# A minibinder against a Thermomonospora anti-sigma factor antagonist

The target is an anti-sigma factor antagonist from Thermomonospora, or possibly one domain of it.

Target sequence: MESDRVRVSHRRVSDVTVIRIAGELDVDAVDEVTAAIDRARRSDDDRLVFDLGGLEFLDNMGLRALIAAWKHARAHGGAVHLAALRPNVRWVLDVTQLNAYLPIHADVEDAVRAATAASADAPAEAEWDET

Starting minibinder, 63 residues: MKTRRERRLEKLKFFLEFAYEAFERREKERGKPSEEIREEFIESYLEYNDEFTEEEVREVLDN

Backbone model:
């Protein structure tokens, strides 16, 4: 009776790849999830939305999969957005301060809209009226 | 052979220790005393999580 295994699937929505992760994302799942993300990505600069509505548990070892995806996106001009987090999972990102690097959205539709419209490399400082 | 519940609790123990270290580092930079930091962490965990009881959280942080 192995623990509930993590479940990963993906789909394309507009120019965004939505990756659903459900179950428990921990040390036992990190390699599987990382490989699934790599298979889902269409290009190195792909924009990824993680649908985490089914994610029940996330720990520091499981965070490595999300951090790896973020590092890849940053290195290649892509993007990572997180969506539909349960309170316990959101708390993990808040306490570790990873929410500063991984935009969090209430639902997948908002995350896809942000990822599709995003000009992630164009900071607002160029258009705002003062510093 | 450990049960699924027992394995989950072990993962949560290591994670709570990791999360506490991150929280403590941040709050020490703000000048908070260690006991205040500890109590605030416990309160924050219990507000958003129901996997561990307060007693269990305290036991993890003490060991």

The target site has a largely hydrophobic helical patch formed by Leu63, Trp91, Val92, Val95 and Thr96. Nearby loops carry Gln97, aromatic Phe57, and acidic Glu24 and Asp59. The binder's first helix spans both regions, while its second helix lies against target Trp91.

All structures and outcomes here come from computational prediction, and none has been confirmed by experiment. Each variant is compared with the baseline, the best design up to that point.

## 1. R26E + Y48M

With R26E + Y48M, predicted binding is weaker. In the starting binder, Arg26 on the first helix touches target Gln97, and Tyr48 on the second rests against target Trp91. The variant reverses a charge and removes an aromatic ring. It cannot be placed reliably on the target, and either substitution could be responsible.

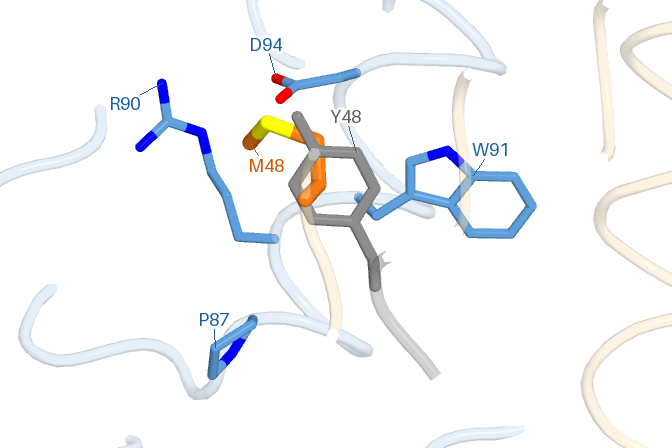
Y48M is shown near target Pro87, Arg90, Trp91 and Asp94, with the old side chain gray, the new one orange and target residues blue. Throughout, dashed lines are the polar contacts of just the one model drawn; the text follows the consensus of the predictions, so the two can differ.

## 2. F18M + R26W

The first-helix pair F18M + R26W gives a poorer predicted binder. Binder Phe18 originally meets target Asn60, while Arg26 meets target Gln97. A flexible chain replaces the ring, and a bulky indole replaces the charged group. With no dependable model of the complex, their effects remain unresolved.

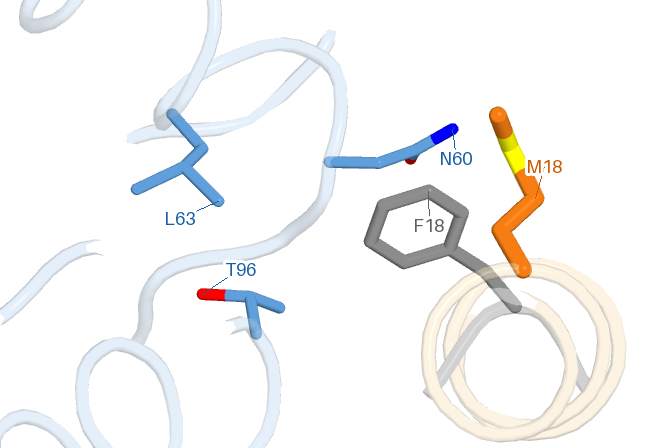
F18M is shown with target Asn60, Leu63 and Thr96.

## 3. R26W

On its own, R26W is expected to hurt. The binding arrangement is again uncertain, so this substitution is harmful even without F18M. The polar surroundings of target Gln97 may suit a flexible hydrogen-bond donor such as arginine better than a large ring.

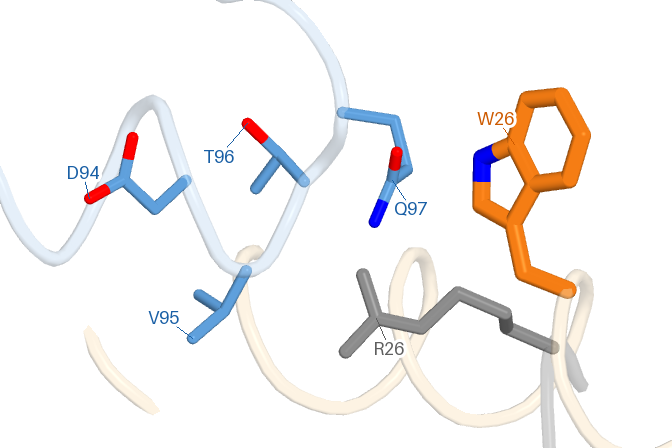
R26W appears beside target Asp94, Val95, Thr96 and Gln97.

## 4. F15V

The modelled interaction gets stronger with F15V, which becomes the baseline. Phe15, in the middle of the binder's first helix, contacts target Asp59, Asn60, Trp91 and Val92, whereas valine touches only Asp59. Elsewhere, however, binder Phe18 gains contact with target Leu63, and binder Arg26 forms a hydrogen bond to the backbone of target Val95. The smaller side chain plausibly lets the helix settle more favorably. A residue with many contacts can still be too large for its place.

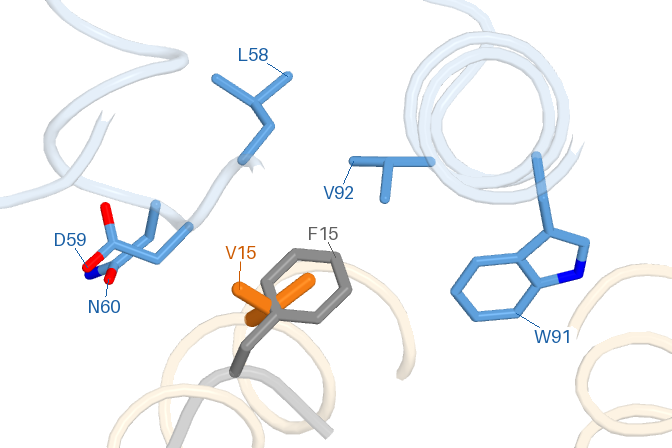
F15V is shown among target Leu58, Asp59, Asn60, Trp91 and Val92.

## 5. R7Q + R8Q

Predicted affinity decreases sharply with R7Q + R8Q. On the binder's first helix, Arg7 has no consistent target partner, but Arg8 lies against target Phe57 and forms salt bridges with Glu24 and Glu56. Neutral glutamine cannot make these ion pairs, and no reliable complex emerges. Losing Arg8 is the likelier cause, although the pair does not isolate it.

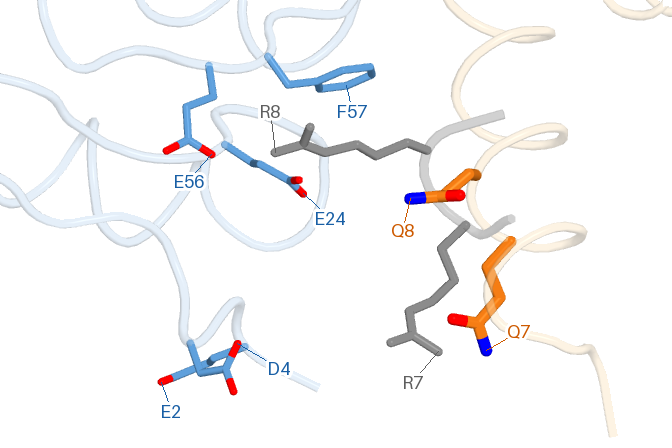
R7Q + R8Q is shown with target Glu2, Asp4, Glu24, Glu56 and Phe57.

## 6. R8F

R8F makes predicted binding weaker. Phenylalanine still touches target Glu24, but the salt bridges to Glu24 and Glu56 disappear along with the Phe57 contact. Binder Arg4 also loses its salt bridge to target Asp4. Together with the preceding variant, this suggests that the acidic patch favors a positive charge at binder position 8 in this baseline.

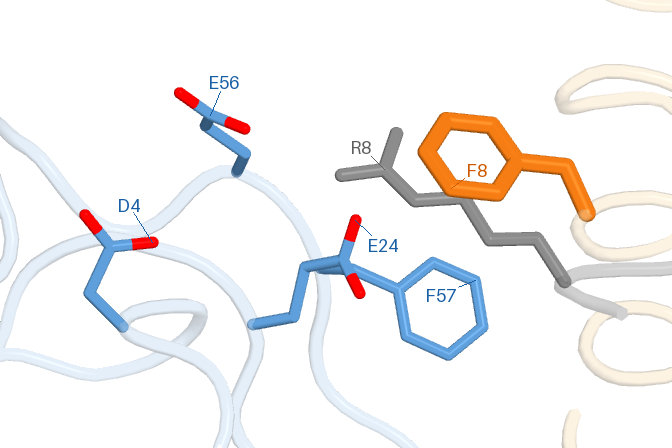
R8F appears with target Asp4, Glu24, Glu56 and Phe57.

## 7. V15I + S44N

V15I + S44N yields a much poorer predicted binder. In the baseline, binder Val15 touches target Asp59, and Ser44 on the second helix hydrogen-bonds to target Trp91. Both replacements are larger, so crowding or a disrupted hydrogen bond is conceivable. The variant's placement is too uncertain to tell.

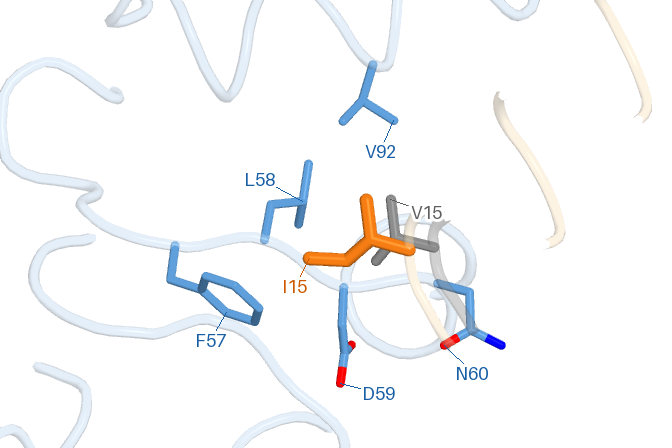
V15I, laid onto the baseline's pose, is shown with target Phe57, Leu58, Asp59, Asn60 and Val92.

## 8. L12M + Y45F

Under L12M + Y45F, the modelled interaction gets weaker. On the binder's first helix, Met12 rests on target Phe57, which leucine only grazes. On the second, Phe45 keeps tyrosine's contact with target Trp91. Binder Leu16, however, loses its own contact with Trp91. That loss, or the missing tyrosine hydroxyl, may outweigh the local gain.

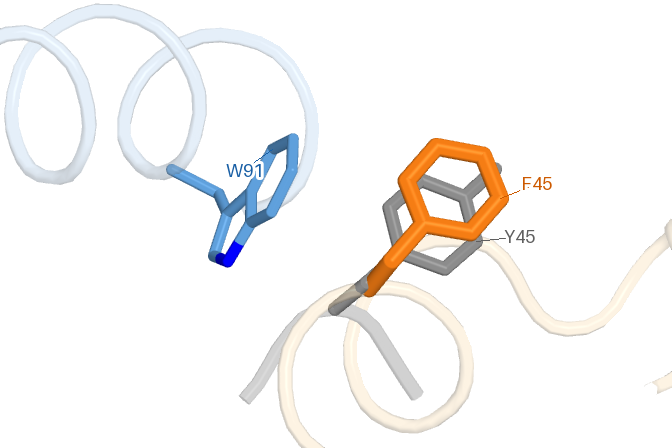
Y45F is shown beside target Trp91.

## 9. V15A + A19P

Predicted affinity increases greatly with V15A + A19P, and both substitutions enter the baseline. Binder Ala15 touches target Phe57 as well as Asp59. One turn along, Pro19 keeps alanine's contact with target Trp91 and adds Thr96. Binder Phe14 now meets target Asp59 and Asn60, with a backbone hydrogen bond to the latter.

The gain comes despite lost salt bridges from binder Arg4 to target Asp4 and Glu24, and from binder Arg8 to Glu24. Proline often bends a helix, and a bend combined with less bulk at position 15 might improve the fit. Neither substitution can be credited alone.

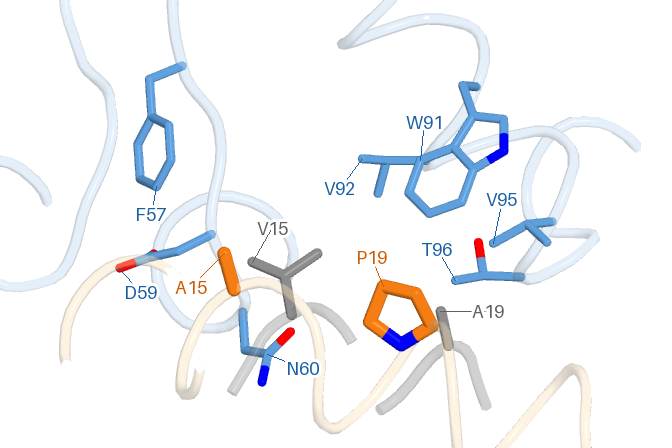
V15A + A19P is shown with target Phe57, Asp59, Asn60, Trp91, Val92, Val95 and Thr96.

## 10. K11R + A22L

The first-helix pair K11R + A22L is expected to hurt considerably. Binder Arg11 preserves lysine's salt bridge to target Glu24 and its contact with Phe57. Binder Leu22 sits against target Thr96, where alanine only brushes Val95 and Thr96. Meanwhile, binder Phe18 loses target Thr96, and binder Pro19 loses target Trp91. Leucine may prop the helix away from the surface, though arginine could also contribute. Removing a close approach between like charges, binder Glu51 and target Glu24, does not compensate.

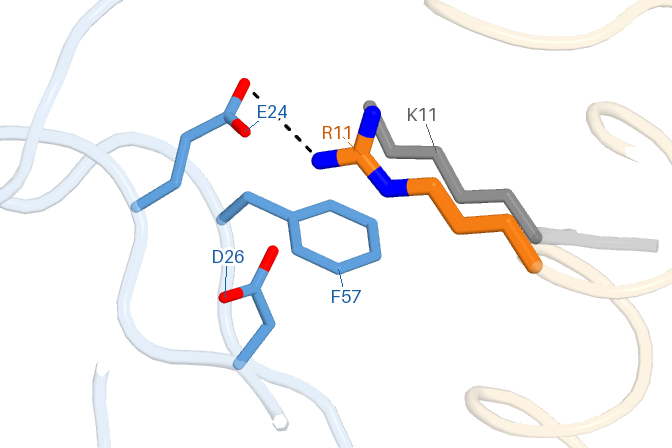
K11R appears near target Glu24, Asp26 and Phe57.

## 11. F14N + A22S

F14N + A22S produces a better predicted binder, which is carried forward as the baseline. Binder Asn14 gives up phenylalanine's packing against target Asn60 and Met61, but still touches Asp59, and its backbone hydrogen-bonds to the backbone of Asn60. Binder Ser22 rests against target Thr96, while binder Phe23 loses contact with target Val95. Asparagine may suit its polar neighbors, and serine may reach the threonine without leucine's bulk. Their separate contributions are unknown.

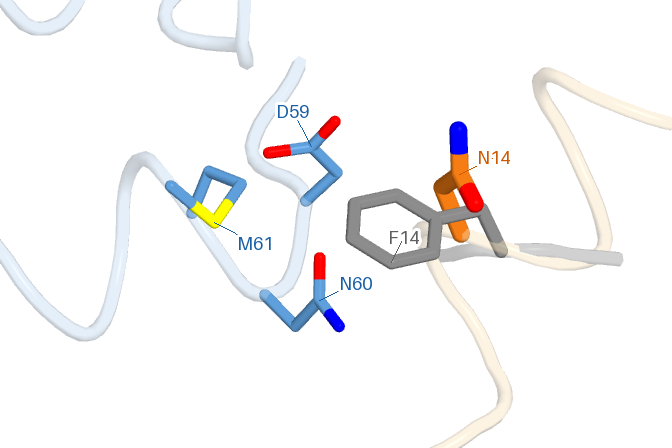
F14N is shown with target Asp59, Asn60 and Met61.

## 12. F41V + Y45I

Predicted binding is far weaker with F41V + Y45I. Binder Phe41 and Tyr45, a turn apart on the second helix, both press against target Trp91 in the baseline. The variant has no trustworthy bound arrangement. Its shorter, beta-branched side chains probably cover the indole less well and may also destabilize the helix.

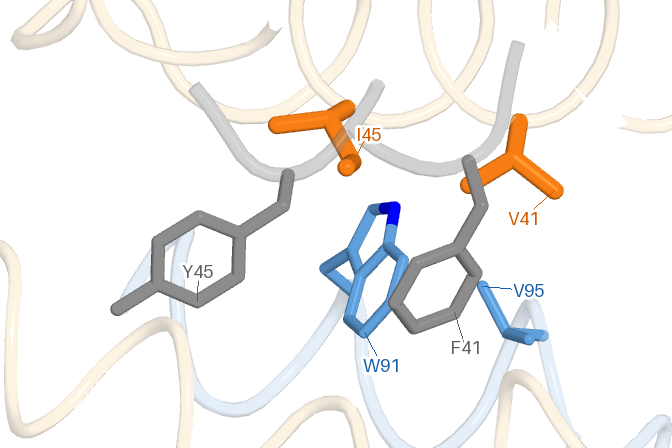
F41V + Y45I appears with target Trp91 and Val95.

## 13. A15E + L16F

With A15E + L16F, the modelled interaction gets much weaker. Binder Glu15 keeps target Phe57 but exchanges Asp59 for Val92, and binder Phe16 retains leucine's contact with target Trp91. Binder Asn14 loses both its contact with target Asp59 and its backbone hydrogen bond to Asn60. A larger, acidic residue near Asp59 could plausibly displace this segment, as could the added ring. New contacts from binder Phe23 and Phe41 to target Val95, and from binder Tyr48 to target Arg90, do not make up the difference.

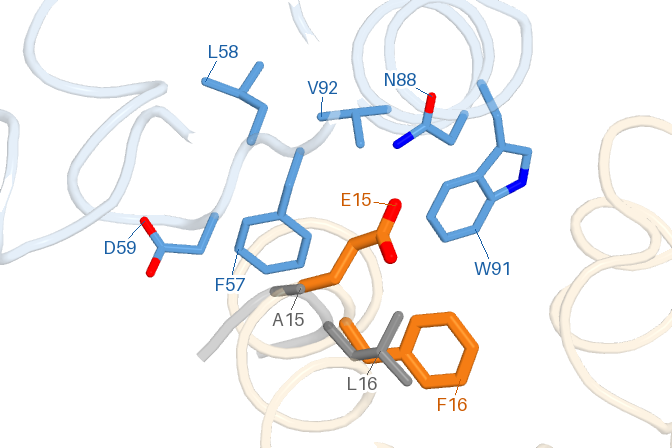
A15E + L16F is shown among target Phe57, Leu58, Asp59, Asn88, Trp91 and Val92.

## 14. R26L

R26L causes a large decrease in predicted affinity. Binder Arg26 hydrogen-bonds to the backbone of target Val95 and lies against Gln97. Leucine's side chain cannot donate that bond, and the complex is no longer modelled with confidence. Tryptophan also fares poorly here, as does glutamate within a pair, suggesting that arginine's reach and positively charged donor group matter.

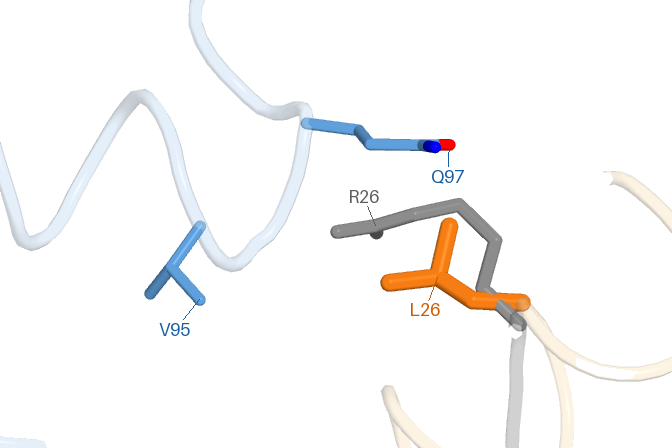
R26L is shown beside target Val95 and Gln97.

## 15. K11G + Y48S

The K11G + Y48S variant is a far poorer predicted binder. Binder Gly11 loses the salt bridge to target Glu24 and scarcely reaches Phe57. Binder Ser48 still touches target Trp91, but offers no ring. Binder Asn14 also loses its hold on target Asp59 and Asn60. The missing charge, glycine's flexibility and the reduced aromatic surface may all contribute.

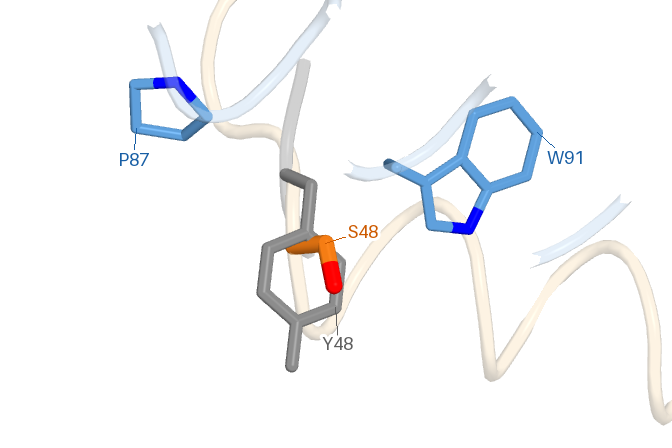
Y48S appears with target Pro87 and Trp91.

## 16. K11R + N49Y

For K11R + N49Y, predicted binding is much weaker. Binder Arg11 keeps lysine's contacts and adds a salt bridge to target Asp26. In the loop after the binder's second helix, Tyr49 retains asparagine's contact with target Asn88, hydrogen-bonds to its backbone and reaches Trp91. These gains do not explain the outcome. One clue is that binder Pro19 loses target Trp91 in both variants containing K11R, although that substitution is never tested alone.

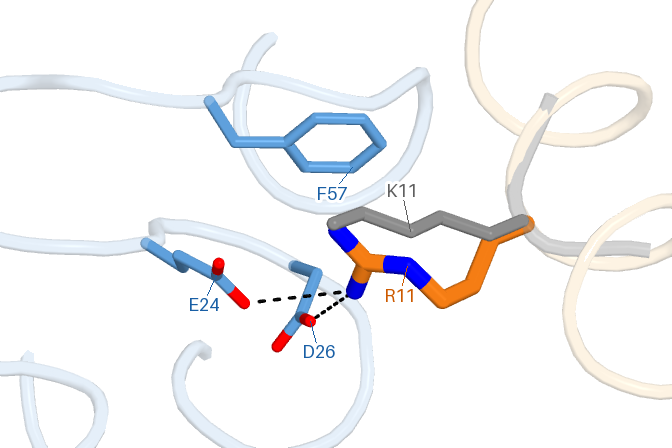
K11R is shown with target Glu24, Asp26 and Phe57.

## What the target favors

The best design is variant 11, which carries F14N + F15A + A19P + A22S relative to the start. It is a far better predicted binder than the starting design, and its interface is modelled with confidence.

Final sequence: MKTRRERRLEKLKNALEFPYESFERREKERGKPSEEIREEFIESYLEYNDEFTEEEVREVLDN

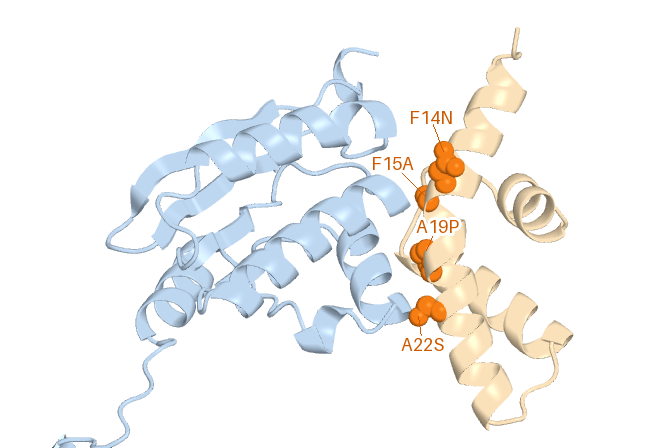
The whole final complex is shown with the target pale blue, the binder pale orange and the side chains that differ from the start as orange spheres.

The predictions favor compact residues along the middle of the binder's first helix: Asn14 at target Asp59 and Asn60, Ala15 at Phe57 and Asp59, Pro19 at Trp91 and Thr96, and Ser22 at Thr96. Only the benefit of reducing bulk at position 15 is isolated by a single substitution. Binder Leu16 and Phe18 supply hydrophobic contact alongside them.

Long, positive binder side chains flank this stretch, with Lys11 pairing with target Glu24 and Arg26 bonding to the backbone of target Val95. On the second helix, the predictions favor keeping aromatic Phe41, Tyr45 and Tyr48, along with hydrogen-bonding Ser44, around target Trp91.

The models argue against replacing binder Arg26. With less certainty, they also disfavor adding bulk at positions 15 and 22, changing Lys11, or removing the second helix's rings. Extra local contacts are not expected to help reliably when established ones elsewhere are lost.